# Fitting a minibinder to a DUF6922 domain-containing protein

The site on this DUF6922 domain-containing protein poses a mixed chemical problem. Aromatic rings lie beside polar side chains and backbone groups, so a binder must cover oily surface while accommodating atoms that would otherwise hydrogen-bond to water.

Target sequence: MALKLNPKEIPESVLACVWFANPDKLEWETQKTVVITSVLNRGQWEAVQWIYRTYGEAAIKSVVAHPGRGQWFPQSLRFWLTFFSISLDSQTFQKALLHL

Starting design, a helical minibinder of 94 residues: QFRELLEEIEREIRRIDEEFAALLALVASDEARREVLRALAPPPEGDEGGEPEDRRRRKTAERLFGRYQAVLDRLERLAEDREFFERLRRRRRQ

This is the structural model for those sequences.
């Protein structure tokens, strides 16, 4: 059930990262890939700590290892790939980048 | 004129990219990575004041992440400046 996470307990720093979504309607467990990606791209330290405690390291590593197409800033993806010692082929990396 | 300003921005971006590469090399080390992972985990129960070494490790991890965020912020500001001056340059060309 979506009430596993109390919306009032979600830090403002995390809510800022998902500005594109209605926080009252966001399915924090089933949409965790979107939440994790948004936080890793632009989140402050507090937000990163929150997703780590909420979803766990394994979920975060899986998101970084399978980056969504067009979802990532290059520096953010490079940082987290390096941090987790994950290798991506060049095509997967390039397809993940936000082109603007 | 604007060309010279844009060239200076590109030089600064390259400088920041070099700083970022150095940061990535640091993050790739087992020691730094382990310290960040420890700081991301919940604090140990009953260790809230913590040993001085644990507090030092958490502060080191926060500083490392702060350096990463500073790189992102600086690059974003330079990209905004680049777009601004590029727009002005295009308007001056007609």
């Amino acid at each position: 059930m979506a009430l596993k996470l109390n919306p009032k307990e979600i830090p403002e720093s995390v809510l800022a990262c998902v500005w594109f979504a209605n926080p009252d309607k966001l399915e924090w467990e089933t949409q965790k890939t979107v939440v994790i990606t948004s936080v890793l791209n632009r989140g402050q330290w507090e937000a990163v700590q929150w997703i780590y405690r909420t979803y766990g390291e394994a979920a975060i590593k899986s998101v970084v290892a399978h980056p969504g197409r067009g979802q990532w800033f290059p520096q953010s993806l490079r940082f987290w790939l390096t941090f987790f010692s994950i290798s991506l082929d060049s095509q997967t990396f390039q397809k993940a980048l936000l082109h603007l | 004129q604007f060309r010279e300003l844009l060239e200076e921005i590109e030089r600064e971006i390259r400088r920041i990219d070099e700083e970022f590469a150095a940061l990535l090399a640091l993050v790739a080390s087992d020691e730094a990575r382990r310290e960040v992972l420890r700081a991301l985990a919940p604090p140990p129960e009953g260790d809230e004041g913590g040993e001085p070494e644990d507090r030092r490790r958490r502060k080191t991890a926060e500083r490392l992440f702060g350096r990463y965020q500073a790189v992102l912020d600086r690059l974003e500001r330079l990209a905004e400046d680049r777009e601004f001056f590029e727009r002005l340059r295009r308007r001056r060309r007609q």

Every complex described here is a computed model, and every outcome is a prediction rather than a measurement. Each candidate changes the best binder so far, called the parent sequence, and replaces it only if predicted to be better.

## Candidate 1: A41F

Binder A41 sits in a loop and makes no steady target contact. How does predicted affinity respond to A41F?

Result: Predicted affinity holds steady. The new ring meets target Y52, while binder F65 loses contact with target Q44. The parent sequence stays.

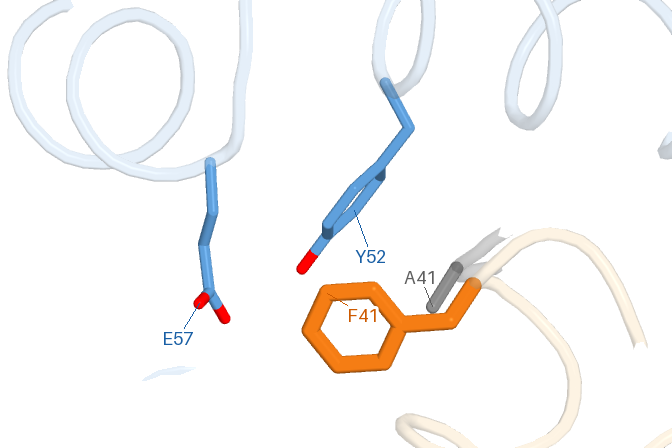
A41F near target Y52 and E57, with the old side chain gray, the new one orange and target residues blue. In every panel, a dashed line is a polar contact in that particular model; the text counts only contacts that most of the models share.

## Candidate 2: V36G+L72F

Binder V36, in helix 2, rests against target W45 and F83; binder L72, in helix 3, touches target Q75. What happens to binding with V36G+L72F?

Result: Binding is predicted to deteriorate. Glycine makes no steady contact, and the phenylalanine meets target F73 instead of Q75. Uncovering two aromatic rings may be costly, but the effects of the changes cannot be separated.

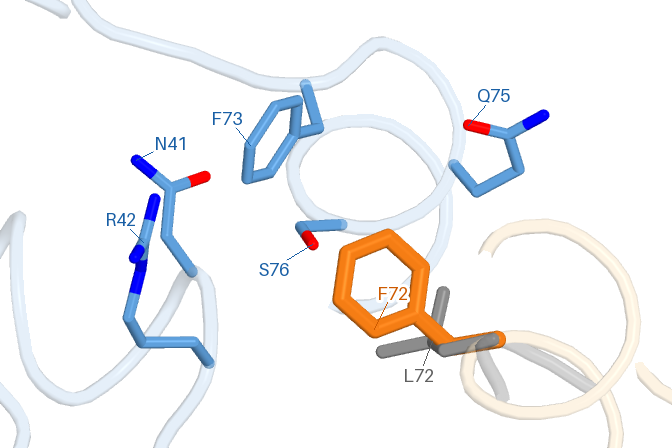
L72F with target N41, R42, F73, Q75 and S76.

## Candidate 3: L37A

Binder L37, in helix 2, lies against target Y52 and F83. Which is predicted to bind more tightly, L37A or the parent sequence?

Result: Neither; they look equivalent. Alanine only grazes target E57 and F83, suggesting that the leucine's bulk contributes little.

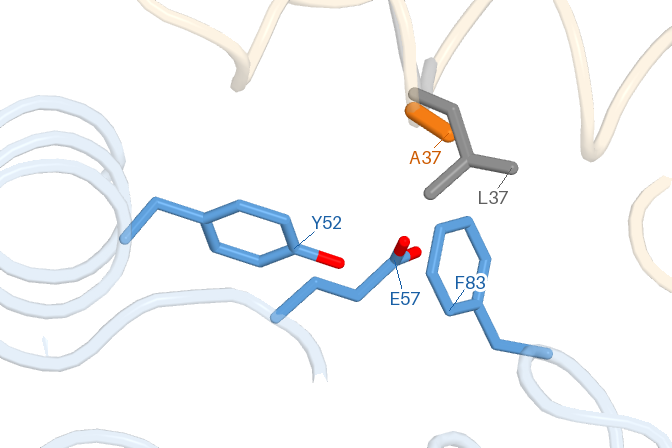
L37A with target Y52, E57 and F83.

## Candidate 4: L75P

Binder L75, in helix 3, contacts target Q75. Would L75P be expected to bind less well than the parent sequence?

Result: Yes, predicted binding is weaker. Proline scarcely reaches target Q75, although other binder residues gain contacts with target S76 and F73. Lacking a backbone amide hydrogen, it probably disturbs the helix.

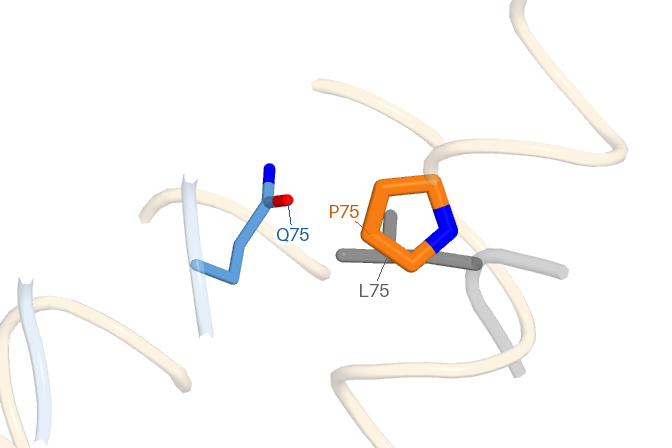
L75P beside target Q75.

## Candidate 5: F65Y

Binder F65, in helix 3, nestles among target Q44, W45, V48 and W80. What does F65Y do to predicted affinity?

Result: Predicted affinity rises, and F65Y enters the parent sequence. Tyrosine keeps those ring contacts and adds a hydrogen bond to the backbone of target G43. In this setting, its hydroxyl plausibly helps by satisfying a polar group beside the aromatic patch.

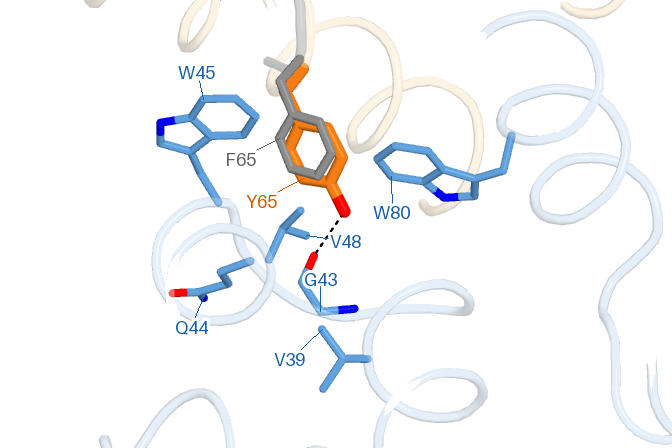
F65Y among target G43, Q44, W45, V48 and W80.

## Candidate 6: L40H

Binder L40, in helix 2, fits against target W45, V48, Q49 and Y52. How does binding fare with L40H?

Result: Modelled binding deteriorates. Histidine retains only target Y52, and new contacts from binder L37 to target Y52 and E57 do not compensate. A flat, polar ring seems to fit this largely oily hollow less well than leucine.

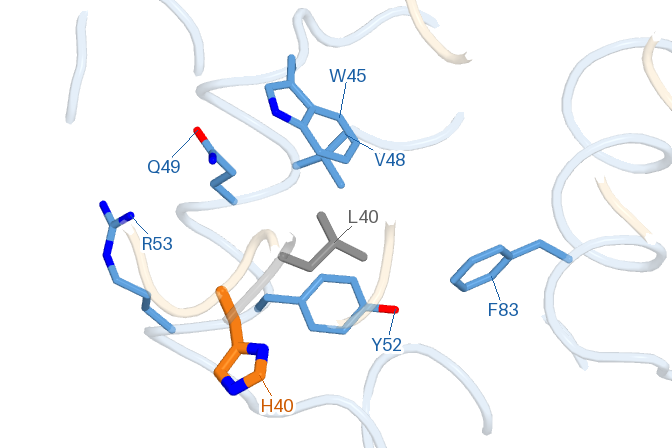
L40H with target W45, V48, Q49 and Y52.

## Candidate 7: L37F

Binder L37 now touches only target F83. Between L37F and the parent sequence, which has the tighter predicted binding?

Result: They come out about level. Phenylalanine reaches target W45, W80 and F83, but binder R33 loses its packing against target F83, as does binder A39 against target W45. The gains and losses may cancel.

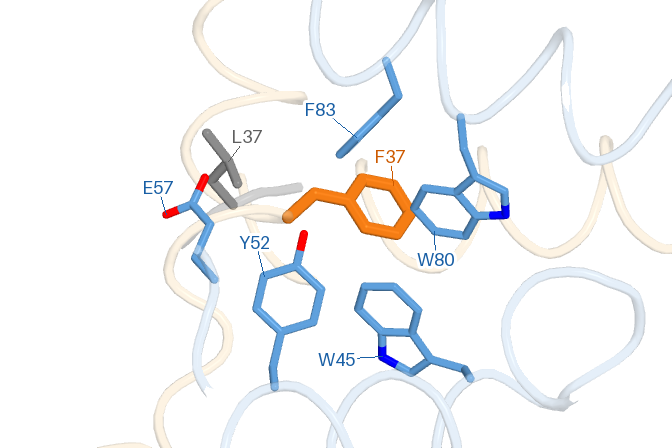
L37F with target W45, Y52, W80 and F83.

## Candidate 8: Y68V

Binder Y68, in helix 3, lies against target S76 and F79 and hydrogen-bonds to that serine. Would Y68V weaken predicted binding?

Result: Yes, the predicted loss is large. Valine keeps only target F79, and binder V27 loses contact with target T82. The short side chain cannot span the same gap, and its branching near the backbone may also suit the helix poorly.

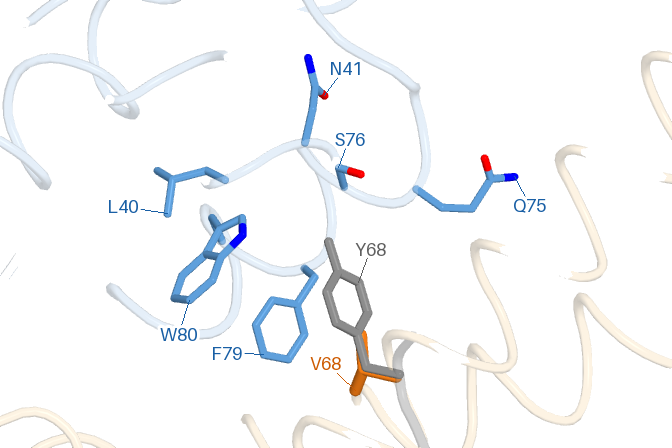
Y68V with target Q75, S76, F79 and W80.

## Candidate 9: L37I

L37I moves the branch point of the binder leucine that touches target F83. How does predicted affinity respond?

Result: Predicted affinity is about unchanged, and leucine stays. Isoleucine touches the same target ring, consistent with a position that tolerates varied nonpolar shapes.

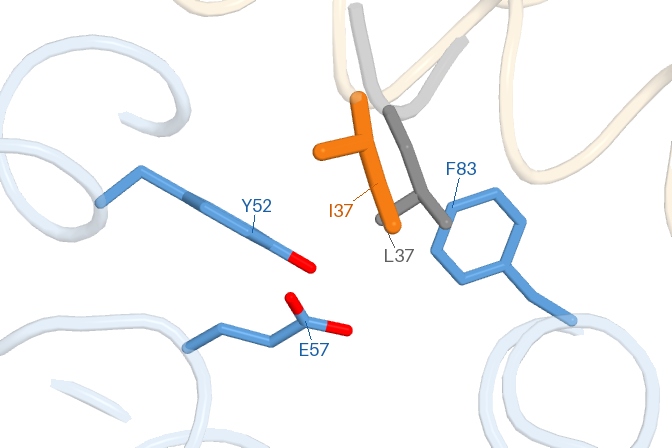
L37I with target Y52, E57 and F83.

## Candidate 10: L72R

Binder L72 leans on target Q75 from helix 3. What happens to binding when the binder carries L72R?

Result: Binding is predicted to improve, and L72R is carried forward. Arginine hydrogen-bonds to the backbone of target N41, R42 and G43, lies against target N41, R42 and Q75, and bonds to that glutamine through its own backbone.

Its long reach and multiple hydrogen-bond donors probably suit this stretch of backbone. The gain comes even though binder Y68 lets go of target S76 and binder Q69 loses its bond to target G43.

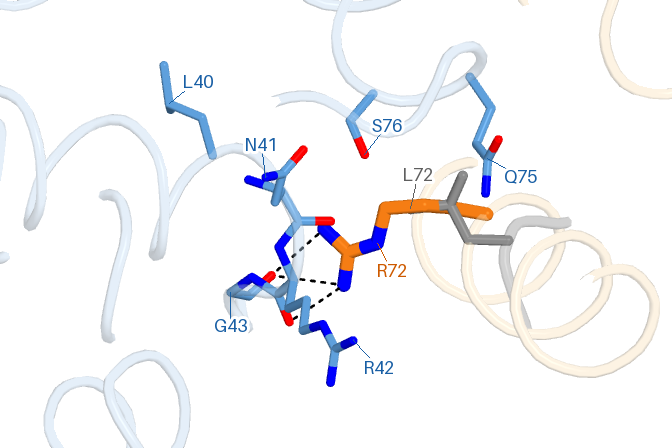
L72R with target N41, R42, G43 and Q75.

## Candidate 11: A21E+V27L

In helix 1, binder A21 has no steady contact, while binder V27 meets target F79, T82 and F83. Which is expected to bind more tightly, A21E+V27L or the parent sequence?

Result: The prediction favors the parent sequence. Glutamate forms a salt bridge with target R78 and leucine keeps valine's partners. Binder Y68 regains its bond to target S76, but binder R72 loses hold of target Q75. The larger leucine may nudge the interface, though neither change is isolated.

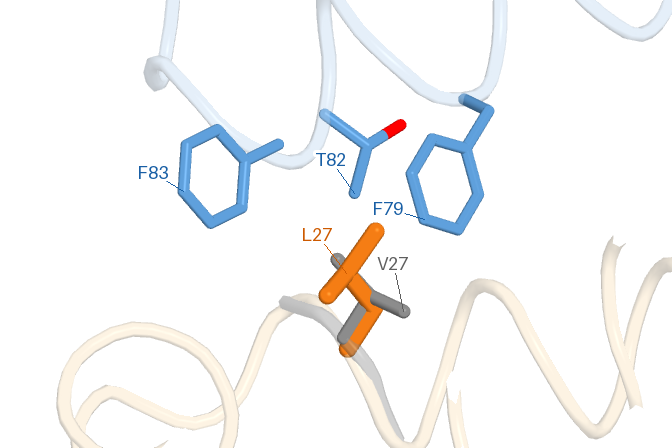
V27L against target F79, T82 and F83.

## Candidate 12: E35T

Binder E35, in helix 2, has no lasting target contact. Would E35T be predicted to bind less well?

Result: No, it is expected to bind about as well, and is not kept. Threonine also stays clear of the target, which probably explains the indifference.

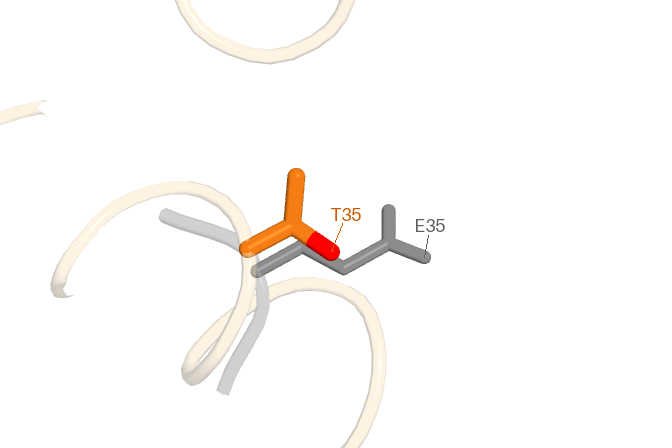
E35T, with no target residue close enough to draw.

## Candidate 13: R72Y

Binder R72 bonds to the backbone of target N41, R42 and G43 and also contacts target Q75. What does R72Y do to predicted affinity?

Result: Predicted affinity falls sharply. Tyrosine touches only target F73, and binder E76 loses a salt bridge with target R42. Binder Y68 and Q69 recover their earlier hydrogen bonds, but apparently neither these nor the ring can replace arginine's network.

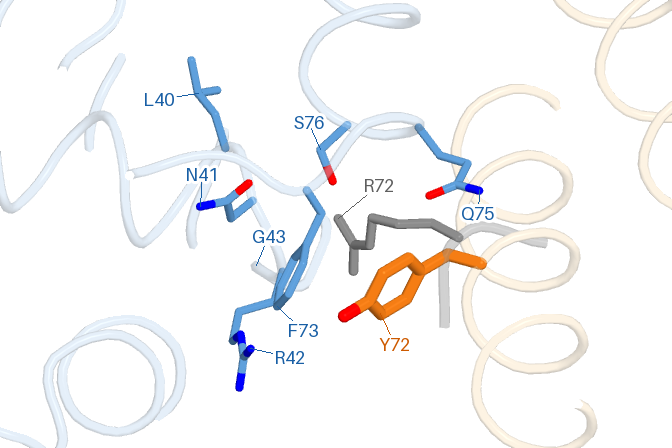
R72Y with target N41, R42, G43, F73 and Q75.

## Candidate 14: R33K+E76Q

Binder R33, in helix 2, touches target F83 and hydrogen-bonds to target S85. Binder E76, in helix 3, forms a salt bridge with target R42 and touches target F73. How does binding fare with R33K+E76Q?

Result: Modelled binding improves, and both changes join the parent sequence. Lysine keeps only the bond to target S85, glutamine keeps only target F73, and binder E80 gains contact with target L100. These contacts do not readily explain the gain, and neither change can take sole credit.

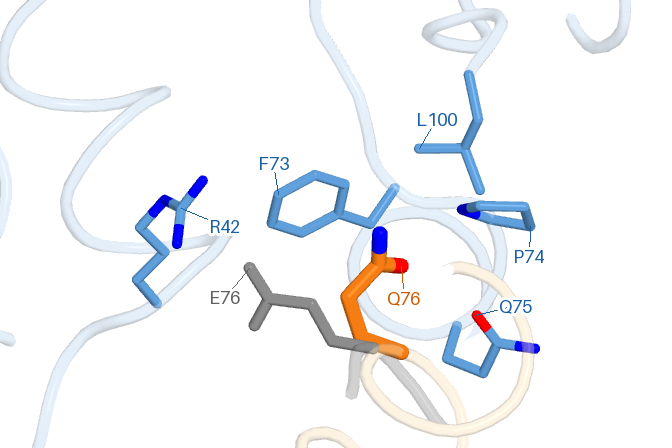
E76Q with target R42, F73 and L100.

## Candidate 15: V36L+Q69A

Binder V36 covers target W45 and F83, while binder Q69, in helix 3, meets target Q44. Which is predicted to bind more tightly, V36L+Q69A or the parent sequence?

Result: Neither stands out, so the parent sequence stays. Leucine retains both aromatic partners, and alanine just brushes target Q44. Both changes may be tolerated, or their effects may offset each other.

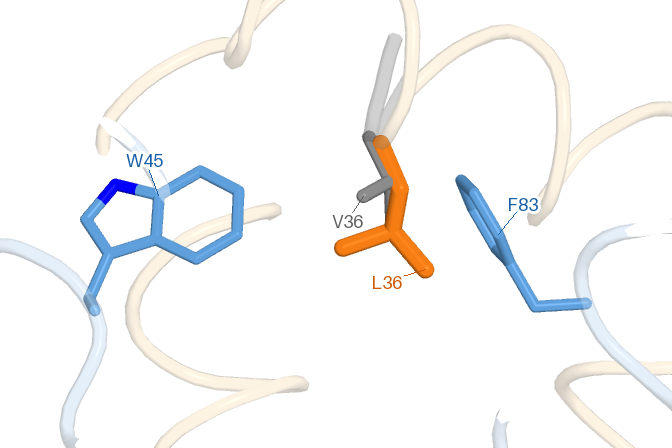
V36L against target W45 and F83.

## Candidate 16: Y65F

Binder Y65 bonds to the backbone of target G43 and touches target Q44, W45, V48, F79 and W80. Would Y65F weaken predicted binding?

Result: No, predicted binding is about the same, and tyrosine stays. Phenylalanine gives up target G43 and F79, while binder Y68 gains a hydrogen bond to target W80. That bond may compensate, or the hydroxyl may matter less now that binder R72 also engages target G43.

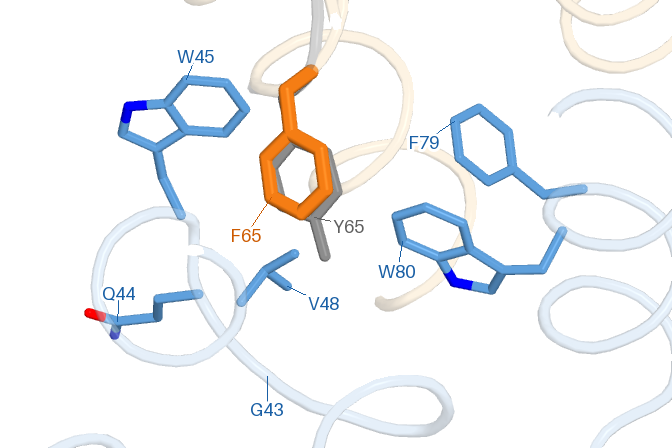
Y65F among target G43, Q44, W45, V48, F79 and W80.

## Candidate 17: E62R+L64F

In helix 3, binder E62 rests on target W45, and binder L64 has no steady contact. How does predicted affinity respond to E62R+L64F?

Result: Predicted affinity falls. Arginine makes no steady contact, while phenylalanine meets target W45 and F79. The binder shifts, with helix 1 losing contacts to target R78 and rearranging around target Q75 and F79. The new ring may act as a wedge, but either change could be responsible.

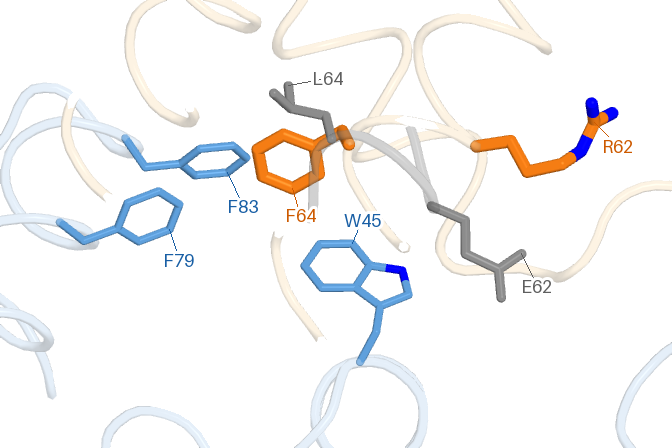
E62R+L64F with target W45, F79 and F83.

## Candidate 18: V27L+A61G

Binder V27 sits against target F79, T82 and F83; binder A61, in helix 3, has no steady contact. What happens to binding with V27L+A61G?

Result: Binding is expected to deteriorate. Leucine keeps the same partners, but binder L24, Y65 and E80 lose contact with target T82, Q44 and L100, respectively. Crowding by leucine would fit both candidates containing V27L, although glycine could also loosen its helix.

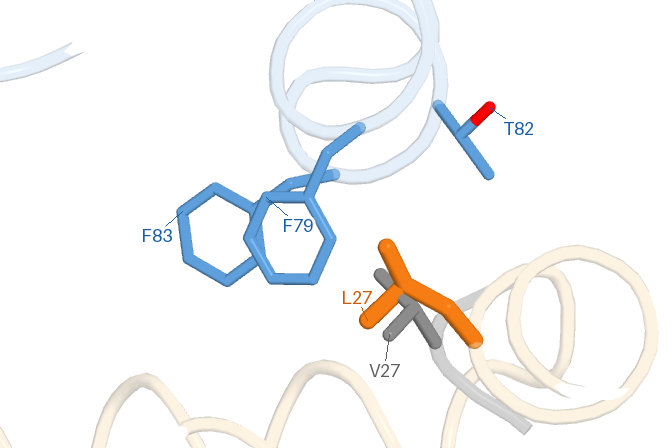
V27L beside target F79, T82 and F83.

## What this target wants from a binder

The best design is candidate 14, carrying R33K+F65Y+L72R+E76Q. It is predicted to be far better than the starting design, and its interface is modelled with confidence.

Final sequence: QFRELLEEIEREIRRIDEEFAALLALVASDEAKREVLRALAPPPEGDEGGEPEDRRRRKTAERLYGRYQAVRDRLQRLAEDREFFERLRRRRRQ

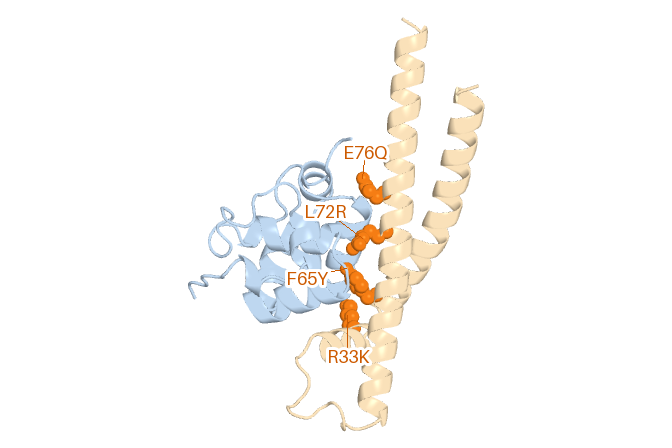
The final complex, with the target pale blue, the binder pale orange and the side chains of R33K+F65Y+L72R+E76Q as orange spheres.

The predictions favor nonpolar cover for the target's aromatic surface, with hydrogen-bond donors along its polar edge. Binder F20, L24, V27, V36 and L40 supply much of that cover, with leucine preferred over histidine at position 40. An aromatic ring suits binder position 65, beside target W45 and W80, though the value of its hydroxyl depends on context. Tyrosine is strongly preferred over valine at binder position 68.

At binder position 72, the predictions favor arginine reaching the backbone of target N41, R42 and G43. Binder K33 and Q76 are favored as a pair, while binder position 37 accepts small or large nonpolar side chains.

The predictions argue against proline at binder position 75 and especially tyrosine at 72. Paired changes cast less certain doubt on glycine within the helices and extra bulk at binder positions 27 and 64. An added contact alone is no assurance of better predicted binding, since it can cost contacts elsewhere.